# Nanobody variants against an SH3 domain-containing protein

The target is an SH3 domain-containing protein from Pseudomonadota.

Target sequence: MHYEVIQRHRSEYPAPITFSRGAPLFVGERYEGAEGWEDWYFCSTPGQREGWVPAQVFNMTAPGAGVAMEDYTARELDVEVGERLEGGRELGGWLWCSRTGGEAGWVPLDCLQEVSA

Starting nanobody, numbered sequentially along the chain: EVQLVESGGGVVQPGGSLRLSCAASGFTISSKVMYWYRQAAGIERELIASIDKSGYTNYVKSVKGRFTISRDNSENTMYLQMNSLRAEDTGLYYCATVLRSSNIFHPEVHWGQGTLVTVSS

The predicted pose of the binder on its target:
Amino acid sequence: MHYEVIQRHRSEYPAPITFSRGAPLFVGERYEGAEGWEDWYFCSTPGQREGWVPAQVFNMTAPGAGVAMEDYTARELDVEVGERLEGGRELGGWLWCSRTGGEAGWVPLDCLQEVSA
Amino acid sequence: EVQLVESGGGVVQPGGSLRLSCAASGFTISSKVMYWYRQAAGIERELIASIDKSGYTNYVKSVKGRFTISRDNSENTMYLQMNSLRAEDTGLYYCATVLRSSNIFHPEVHWGQGTLVTVSS
């Protein structure tokens, strides 16, 4: 799928949580936002800052503990109006996007418009 | 206004004990999952313990069996009892809670100012 950026997006979060499949997770509270997002949990893992992690990414092995079932990153992509991006997975109103040259990250769907190839 | 104030840090010998307090204001501590973190010099802040709304507690491996988290809802205060202290437990200890965030990839963690624990012979 191809997208055009219709609104600038900038990430100000310098160290998004990132881990590989098999990583142990400390699993904290469930997200209780007003917009009714799917099950997201406040997680940490050795060597990373904390972050919200969607429940489909890990298995809960005990109360407060889990193991990653896939690679995951909360990294966002900085984009300018008019850029063309390849879109992939969608999570909670965000789209995993790639630009030519391979840089990738999450972009809010509100910043994007689907375009014909 | 949410405010967290840690206290109880100090200098102890290896094998000693300390009890840290985290006094909360601006919210009821039983309405949130509460966390203890620590930060040694030159190292990223690390989560070490949590207590959920129901009182269920969790600990990282390095402190499990030595540290106990608890809370007193009538005083709106959380505690960390630290026993069998080791040199590697030296650091700045923070309590924390997670505030609602509009960006699900950018967590908003509210921190106290920290209380220093020094374990030295």

All structures and outcomes here are computed predictions, and none has been tested by experiment.

## CDR2 beside the target's Glu32 and Phe26

True or false: would a binder with alanine in place of Lys53 outperform the starting design? False, the two are predicted to tie. Lys53, in CDR2, forms a salt bridge with the target's Glu32, while alanine makes no lasting contact. The binder's Asn58 picks up a contact with target Gly64. The salt bridge appears to contribute little, as is common for charge pairs exposed to water. The starting design remains the running best.

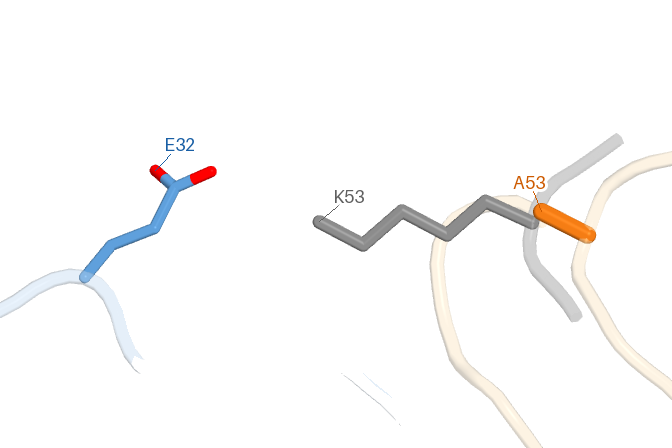
Alanine in place of Lys53 near target Glu32, with the old side chain gray, the new one orange and the target blue. Dashes in these pictures mark polar contacts in a single prediction; some don't hold up in repeat predictions, and the text doesn't count them.

Up, down or flat: where does binding go with lysine in place of Ser50, also in the binder's CDR2? Down, by prediction. The small serine rests against the target's Phe26, and with lysine the complex cannot be modelled reliably. A long, charged side chain may be hard to accommodate beside that aromatic ring. Ser50 stays.

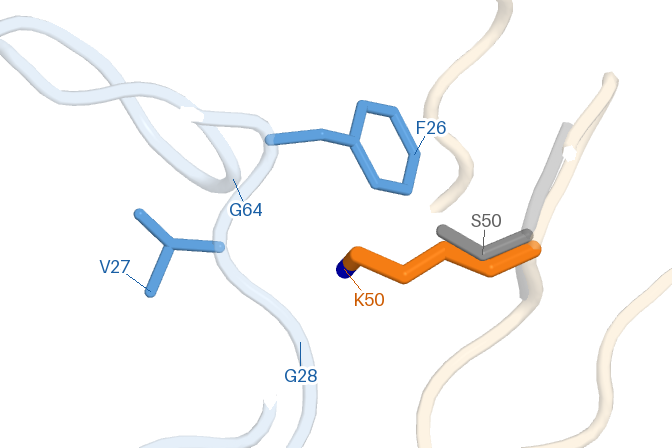
Lysine in place of Ser50, with target Phe26, Val27, Gly28 and Gly64.

## CDR3 among the target's aromatic residues

Does tryptophan in place of Phe105, in the binder's CDR3, improve, impair or maintain binding? It is expected to impair it. Phenylalanine nestles among the target's Trp40, Ala74, Glu76, Trp94 and Trp106, and tryptophan keeps all of these but Glu76. The binder's Asn103 also loses its hydrogen bond to target Glu76 and its contact with Trp94. Farther away, binder Tyr35 gives up a hydrogen bond to target Glu29 and touches Gly28. The larger ring seems to fit only by disturbing other contacts, and Phe105 is retained.

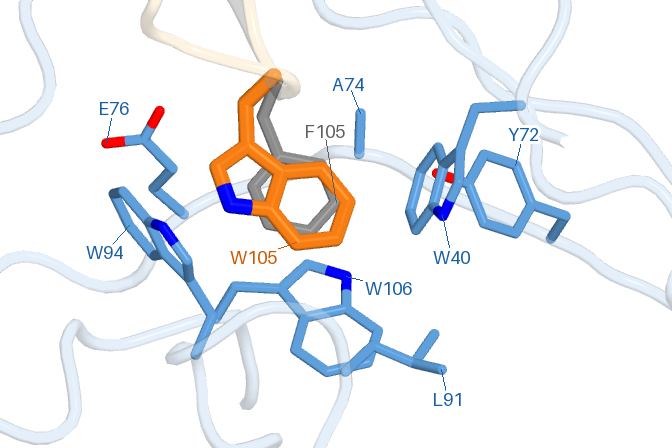
Tryptophan in place of Phe105, with target Trp40, Ala74, Glu76, Trp94 and Trp106.

Suppose you are considering a variant with threonine in place of Ser101, in CDR3. Does it bind better or worse than the running best? Better; predicted binding improves. Both residues make a backbone hydrogen bond to the target's Tyr31, but threonine also presses against Tyr31 and Trp52. Its extra methyl group probably supplies nonpolar surface that suits these rings. Elsewhere, binder Asn58, Val98 and His106 gain contacts with target Gly64, Glu29 and Glu12 respectively, while binder Pro107 leaves target Phe42. This variant becomes the running best.

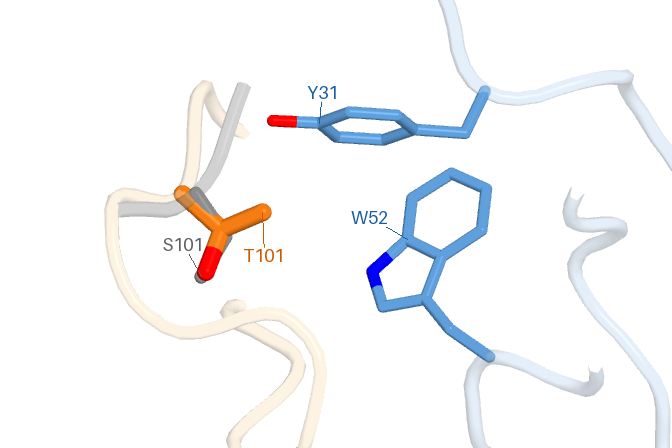
Threonine in place of Ser101, with target Tyr31 and Trp52.

What affinity change is expected with leucine in place of the binder's Ile104? A large predicted decrease. Isoleucine lies against the target's Tyr31, Trp40 and Trp52, and leucine exchanges Trp52 for Gly92. The hydrogen bond to target Glu76 passes from binder Asn103 to His106, and binder Val98 loses target Glu29. Since the two side chains are isomers, the cause is presumably shape, with the shifted branch point reseating the loop. Ile104 stays.

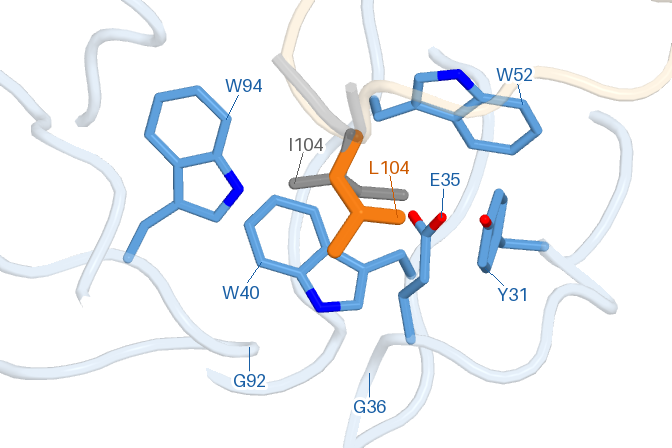
Leucine in place of Ile104, with target Tyr31, Trp40, Trp52 and Gly92.

If proline in place of Ile104 were the only difference from the running best, would binding remain the same? Yes, it is predicted to stay about the same. Proline keeps the target's Trp40 and trades Tyr31 and Trp52 for Trp37 and Trp94, while framework Arg45 of the binder meets target Arg49. Proline rings often stack well on aromatic side chains, so this may be an equally workable way to occupy the site. The tie leaves the running best unchanged.

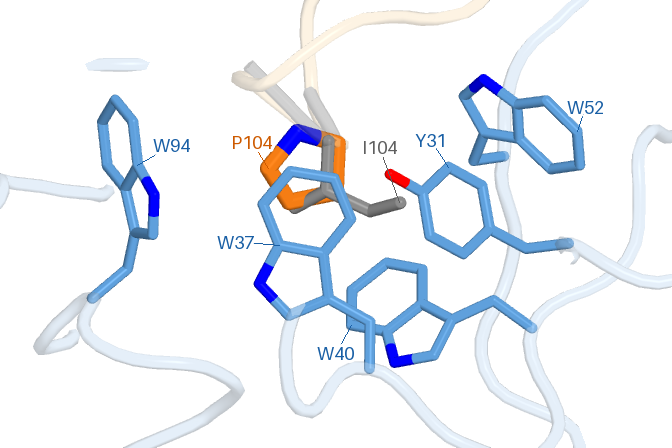
Proline in place of Ile104, with target Tyr31, Trp37, Trp40, Trp52 and Trp94.

True or false: would a variant with isoleucine in place of Asn103 outperform the running best? False, it is predicted to fall far short. In CDR3, Asn103 hydrogen-bonds to the target's Glu76 and leans on Trp94. The variant has no dependable bound structure, so its contacts are unknown. A plausible reading is that a nonpolar side chain leaves the carboxylate without a suitable partner. Asn103 is kept.

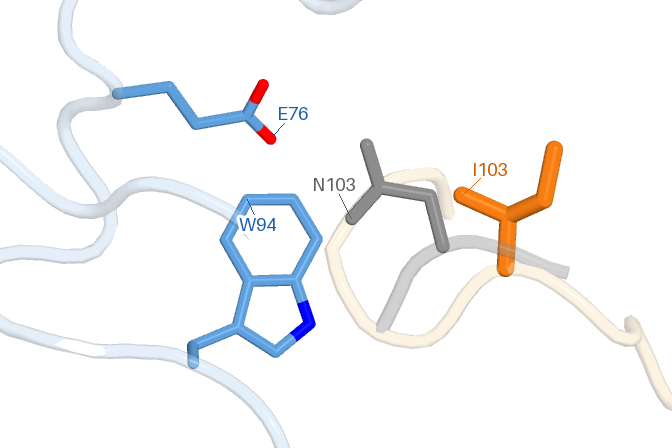
Isoleucine in place of Asn103, with target Glu76 and Trp94.

Does binding go up, go down or stay flat with phenylalanine in place of the binder's His106? Computed binding goes down. Histidine touches the target's Glu12 and Tyr13, whereas phenylalanine touches Tyr13 and Pro16. Binder Val98 and Ile104 both lose target Trp52, although Thr101 gains a hydrogen bond to it, and binder Pro107 moves from target Tyr13 to Phe42 and Glu50. The bulkier ring may pull CDR3 into a less favorable arrangement. The swap is set aside.

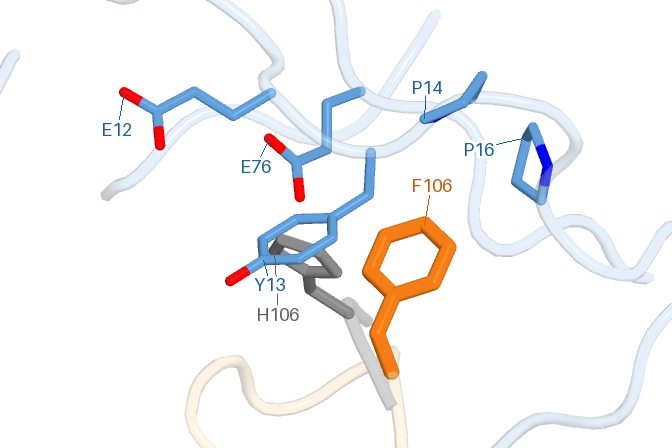
Phenylalanine in place of His106, with target Glu12, Tyr13 and Pro16.

Is serine in place of the binder's Ile104 likely to improve, impair or maintain binding? The prediction is that it impairs it. Where isoleucine sits against the target's Tyr31, Trp40 and Trp52, serine only grazes Trp37, Trp52 and Trp94. Binder Asn103 lets go of target Glu76 and Trp94, and binder His106 takes over the Glu76 hydrogen bond. A small polar group probably covers too little of this aromatic surface, and isoleucine remains.

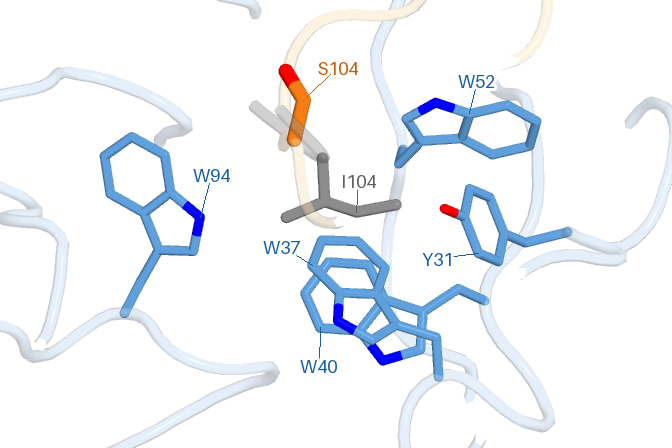
Serine in place of Ile104, with target Tyr31, Trp37, Trp40, Trp52 and Trp94.

You are deciding whether to order a binder with asparagine in place of His106. Would it bind better or worse than the running best? Worse; predicted binding drops. Asparagine gives up histidine's contacts with the target's Glu12 and Tyr13 and merely brushes Glu76. With no contacts changing elsewhere, losing hold of that target loop is the likeliest cause. The running best is unchanged after this round.

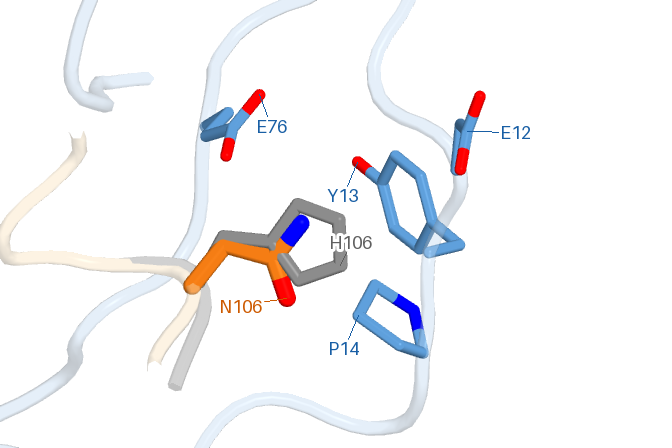
Asparagine in place of His106, with target Glu12, Tyr13, Pro14 and Glu76.

What is the expected affinity change for arginine in place of the binder's Asn103? A steep decrease is predicted. Arginine still contacts the target's Trp94 but, despite its positive charge, does not pair with Glu76, which hydrogen-bonds to binder His106 instead. Binder Phe105 loses its own contact with Glu76, and Pro107 shifts from target Gly51 to Trp52. Taken with the isoleucine result, this suggests that the site suits a side chain that is both short and polar. Asn103 stays.

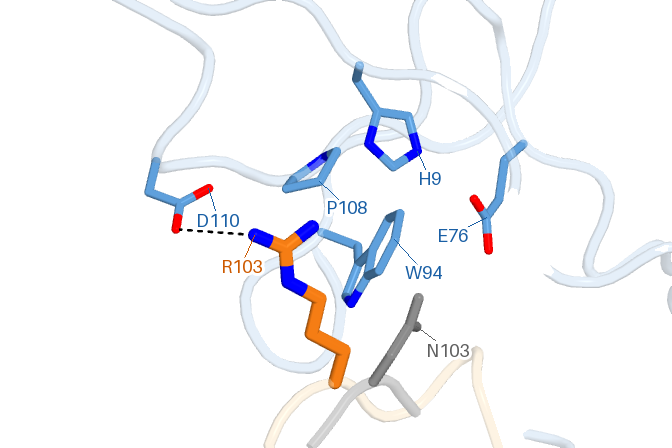
Arginine in place of Asn103, with target His9, Glu76, Trp94 and Asp110.

If phenylalanine in place of Thr101 and lysine in place of Pro107 were the only differences from the running best, would binding hold steady? No, it is predicted to fall sharply. Thr101 has a backbone hydrogen bond to the target's Tyr31 and rests on Tyr31 and Trp52, while Pro107 lies against target Tyr13 and Gly51. No trustworthy binding geometry emerges for the variant. Crowding at 101 or a charge at 107 could be responsible, but this round cannot separate them. Neither swap is kept.

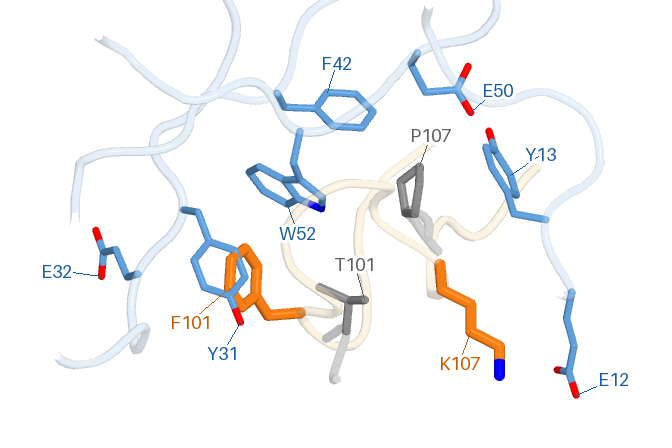
Phenylalanine in place of Thr101 and lysine in place of Pro107, laid onto the earlier design's pose, with target Tyr13, Tyr31, Phe42 and Trp52.

True or false: would a variant with alanine in place of Pro107 beat the running best? False, their modelled binding is about equal. Alanine contacts the target's Phe42 and Trp52 instead of Tyr13 and Gly51. Binder Thr101 gains a hydrogen bond to target Trp52, binder Ile104 trades target Tyr31 for Trp94, and binder Val98 loses target Glu29 and Trp52. Gains and losses appear to balance, so proline's rigidity seems dispensable here. With no advantage to the swap, Pro107 is carried forward.

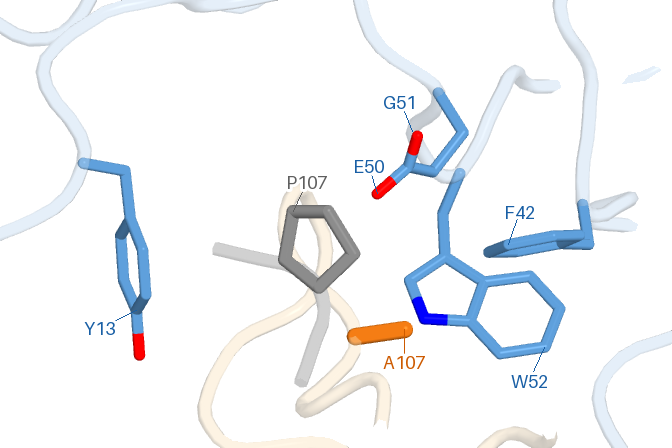
Alanine in place of Pro107, with target Tyr13, Phe42, Gly51 and Trp52.

## CDR1 against the target's Glu29 strand

Up, down or flat: how does glutamate in place of Tyr35, in the binder's CDR1, affect binding? Far down, by prediction. Tyrosine hydrogen-bonds to both the backbone and the side chain of the target's Glu29, and it packs against Glu29 and Phe42. The variant cannot be placed on the target with any certainty. Glutamate removes the ring and would bring a negative charge close to Glu29, and either effect could hurt. Tyr35 is retained.

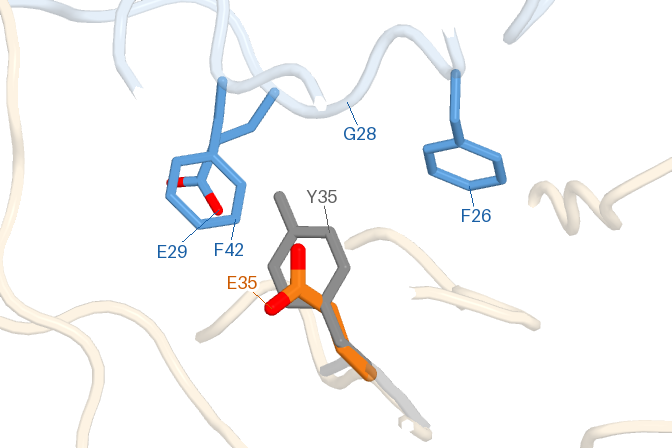
Glutamate in place of Tyr35, laid onto the earlier design's pose, with target Phe26, Gly28, Glu29 and Phe42.

## The middle and base of CDR3

Would you expect leucine in place of the binder's Phe105 to improve, impair or maintain binding? It is predicted to maintain it. Leucine no longer reaches the target's Trp40 but keeps Ala74, Glu76, Trp94 and Trp106. Binder His106 leaves target Glu12 and replaces Asn103 as the hydrogen-bond partner of target Glu76. A hydrophobic side chain of moderate size seems to be enough at 105. The same handover at Glu76 occurs with leucine or serine at 104, so it is unlikely to explain those losses alone. The running best keeps Phe105.

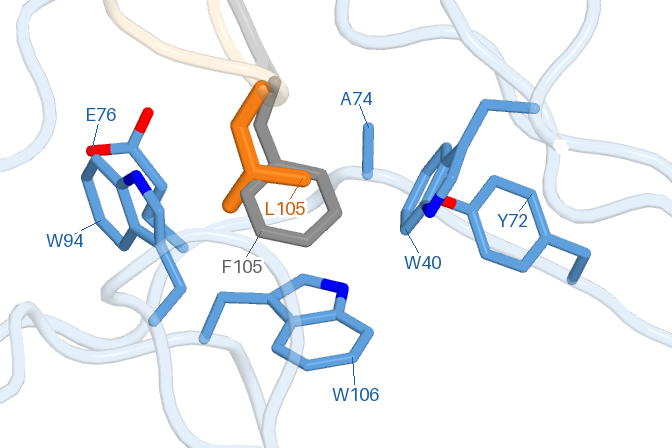
Leucine in place of Phe105, with target Trp40, Ala74, Glu76, Trp94 and Trp106.

A candidate for ordering has alanine in place of Leu99 and alanine in place of His106. Does it bind better or worse than the running best? Better; computed binding improves. Neither leucine nor alanine at 99 stays in touch with the target, and Ala106 meets the target's Glu12 and Tyr13 just as histidine does. The contacts therefore do not explain the gain, and neither swap can be credited alone. Both join Thr101 in the new running best.

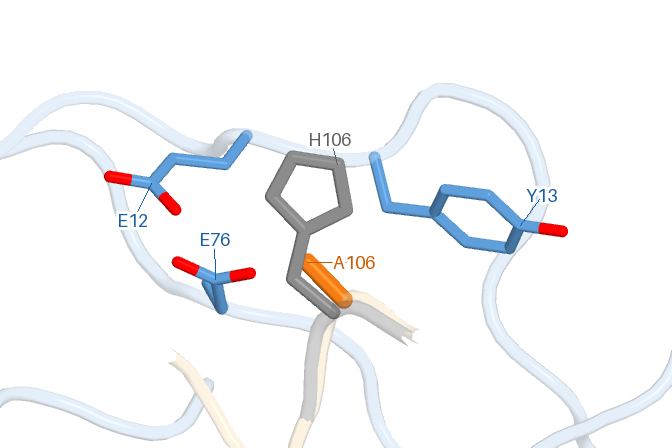
Alanine in place of His106, with target Glu12, Tyr13 and Glu76.

What change in affinity is expected from alanine in place of Val98, at the base of the binder's CDR3? A predicted increase. Valine touches the target's Glu29, Phe42 and Trp52, and alanine keeps only the aromatic partners. Target Glu29 now forms a salt bridge with Lys32 of the binder's CDR1, and binder Arg100 reaches target Gly33. The smaller side chain may let the neighboring loops settle closer to the target. This swap is carried forward.

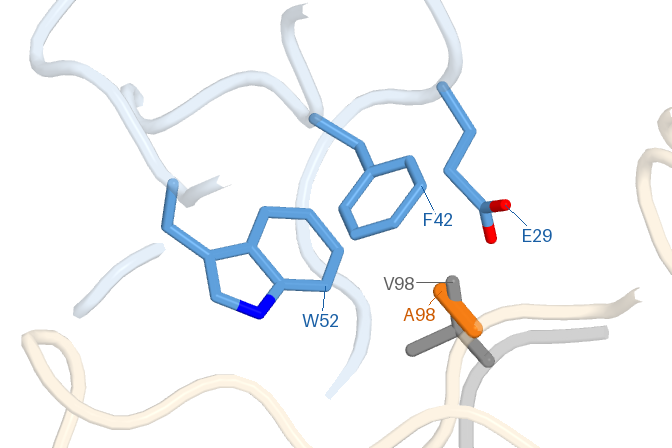
Alanine in place of Val98, with target Glu29, Phe42 and Trp52.

## The interface as a whole

The overall best design has threonine in place of Ser101 and alanine in place of each of Val98, Leu99 and His106. It is predicted to bind far better than the start, and its interface is modelled with confidence.

Its sequence: EVQLVESGGGVVQPGGSLRLSCAASGFTISSKVMYWYRQAAGIERELIASIDKSGYTNYVKSVKGRFTISRDNSENTMYLQMNSLRAEDTGLYYCATAARTSNIFAPEVHWGQGTLVTVSS

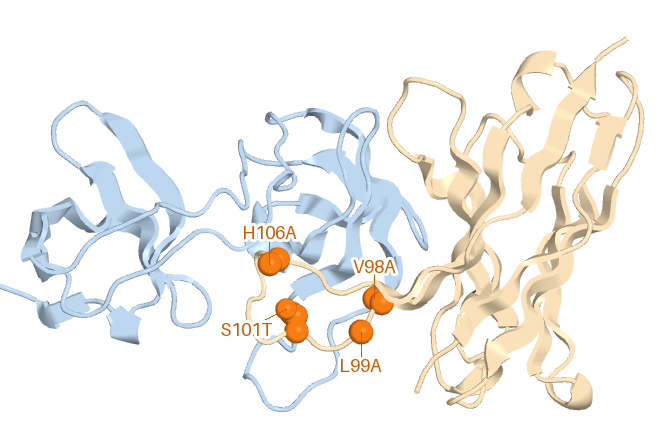
The whole final complex, with the target pale blue, the binder pale orange and the side chains that differ from the start as orange spheres.

The predictions favor a binder whose CDR3 fits closely against the target's aromatic residues. They prefer alanine at 98, against target Phe42 and Trp52, and threonine at 101, against target Tyr31. At 103 they favor the short, polar asparagine, which in the best design hydrogen-bonds to target Glu12 and Glu76. Isoleucine or proline serves at 104, phenylalanine or leucine at 105, and proline or alanine at 107. Alanines at 99 and 106 are favored as a pair. Outside CDR3, the predictions support keeping binder Tyr35 against target Glu29 and the small Ser50 against target Phe26, while the salt bridge from binder Lys53 appears optional.

The swaps to avoid, by these predictions, include those that add much bulk, such as lysine at 50, tryptophan at 105, phenylalanine at 106, or phenylalanine at 101 together with lysine at 107. Also disfavored are glutamate at 35, isoleucine or arginine at 103, serine at 104 and asparagine at 106. Even leucine at 104 is predicted to be very costly, which suggests that this target needs the shape of a hydrophobic side chain to match as well as its chemistry.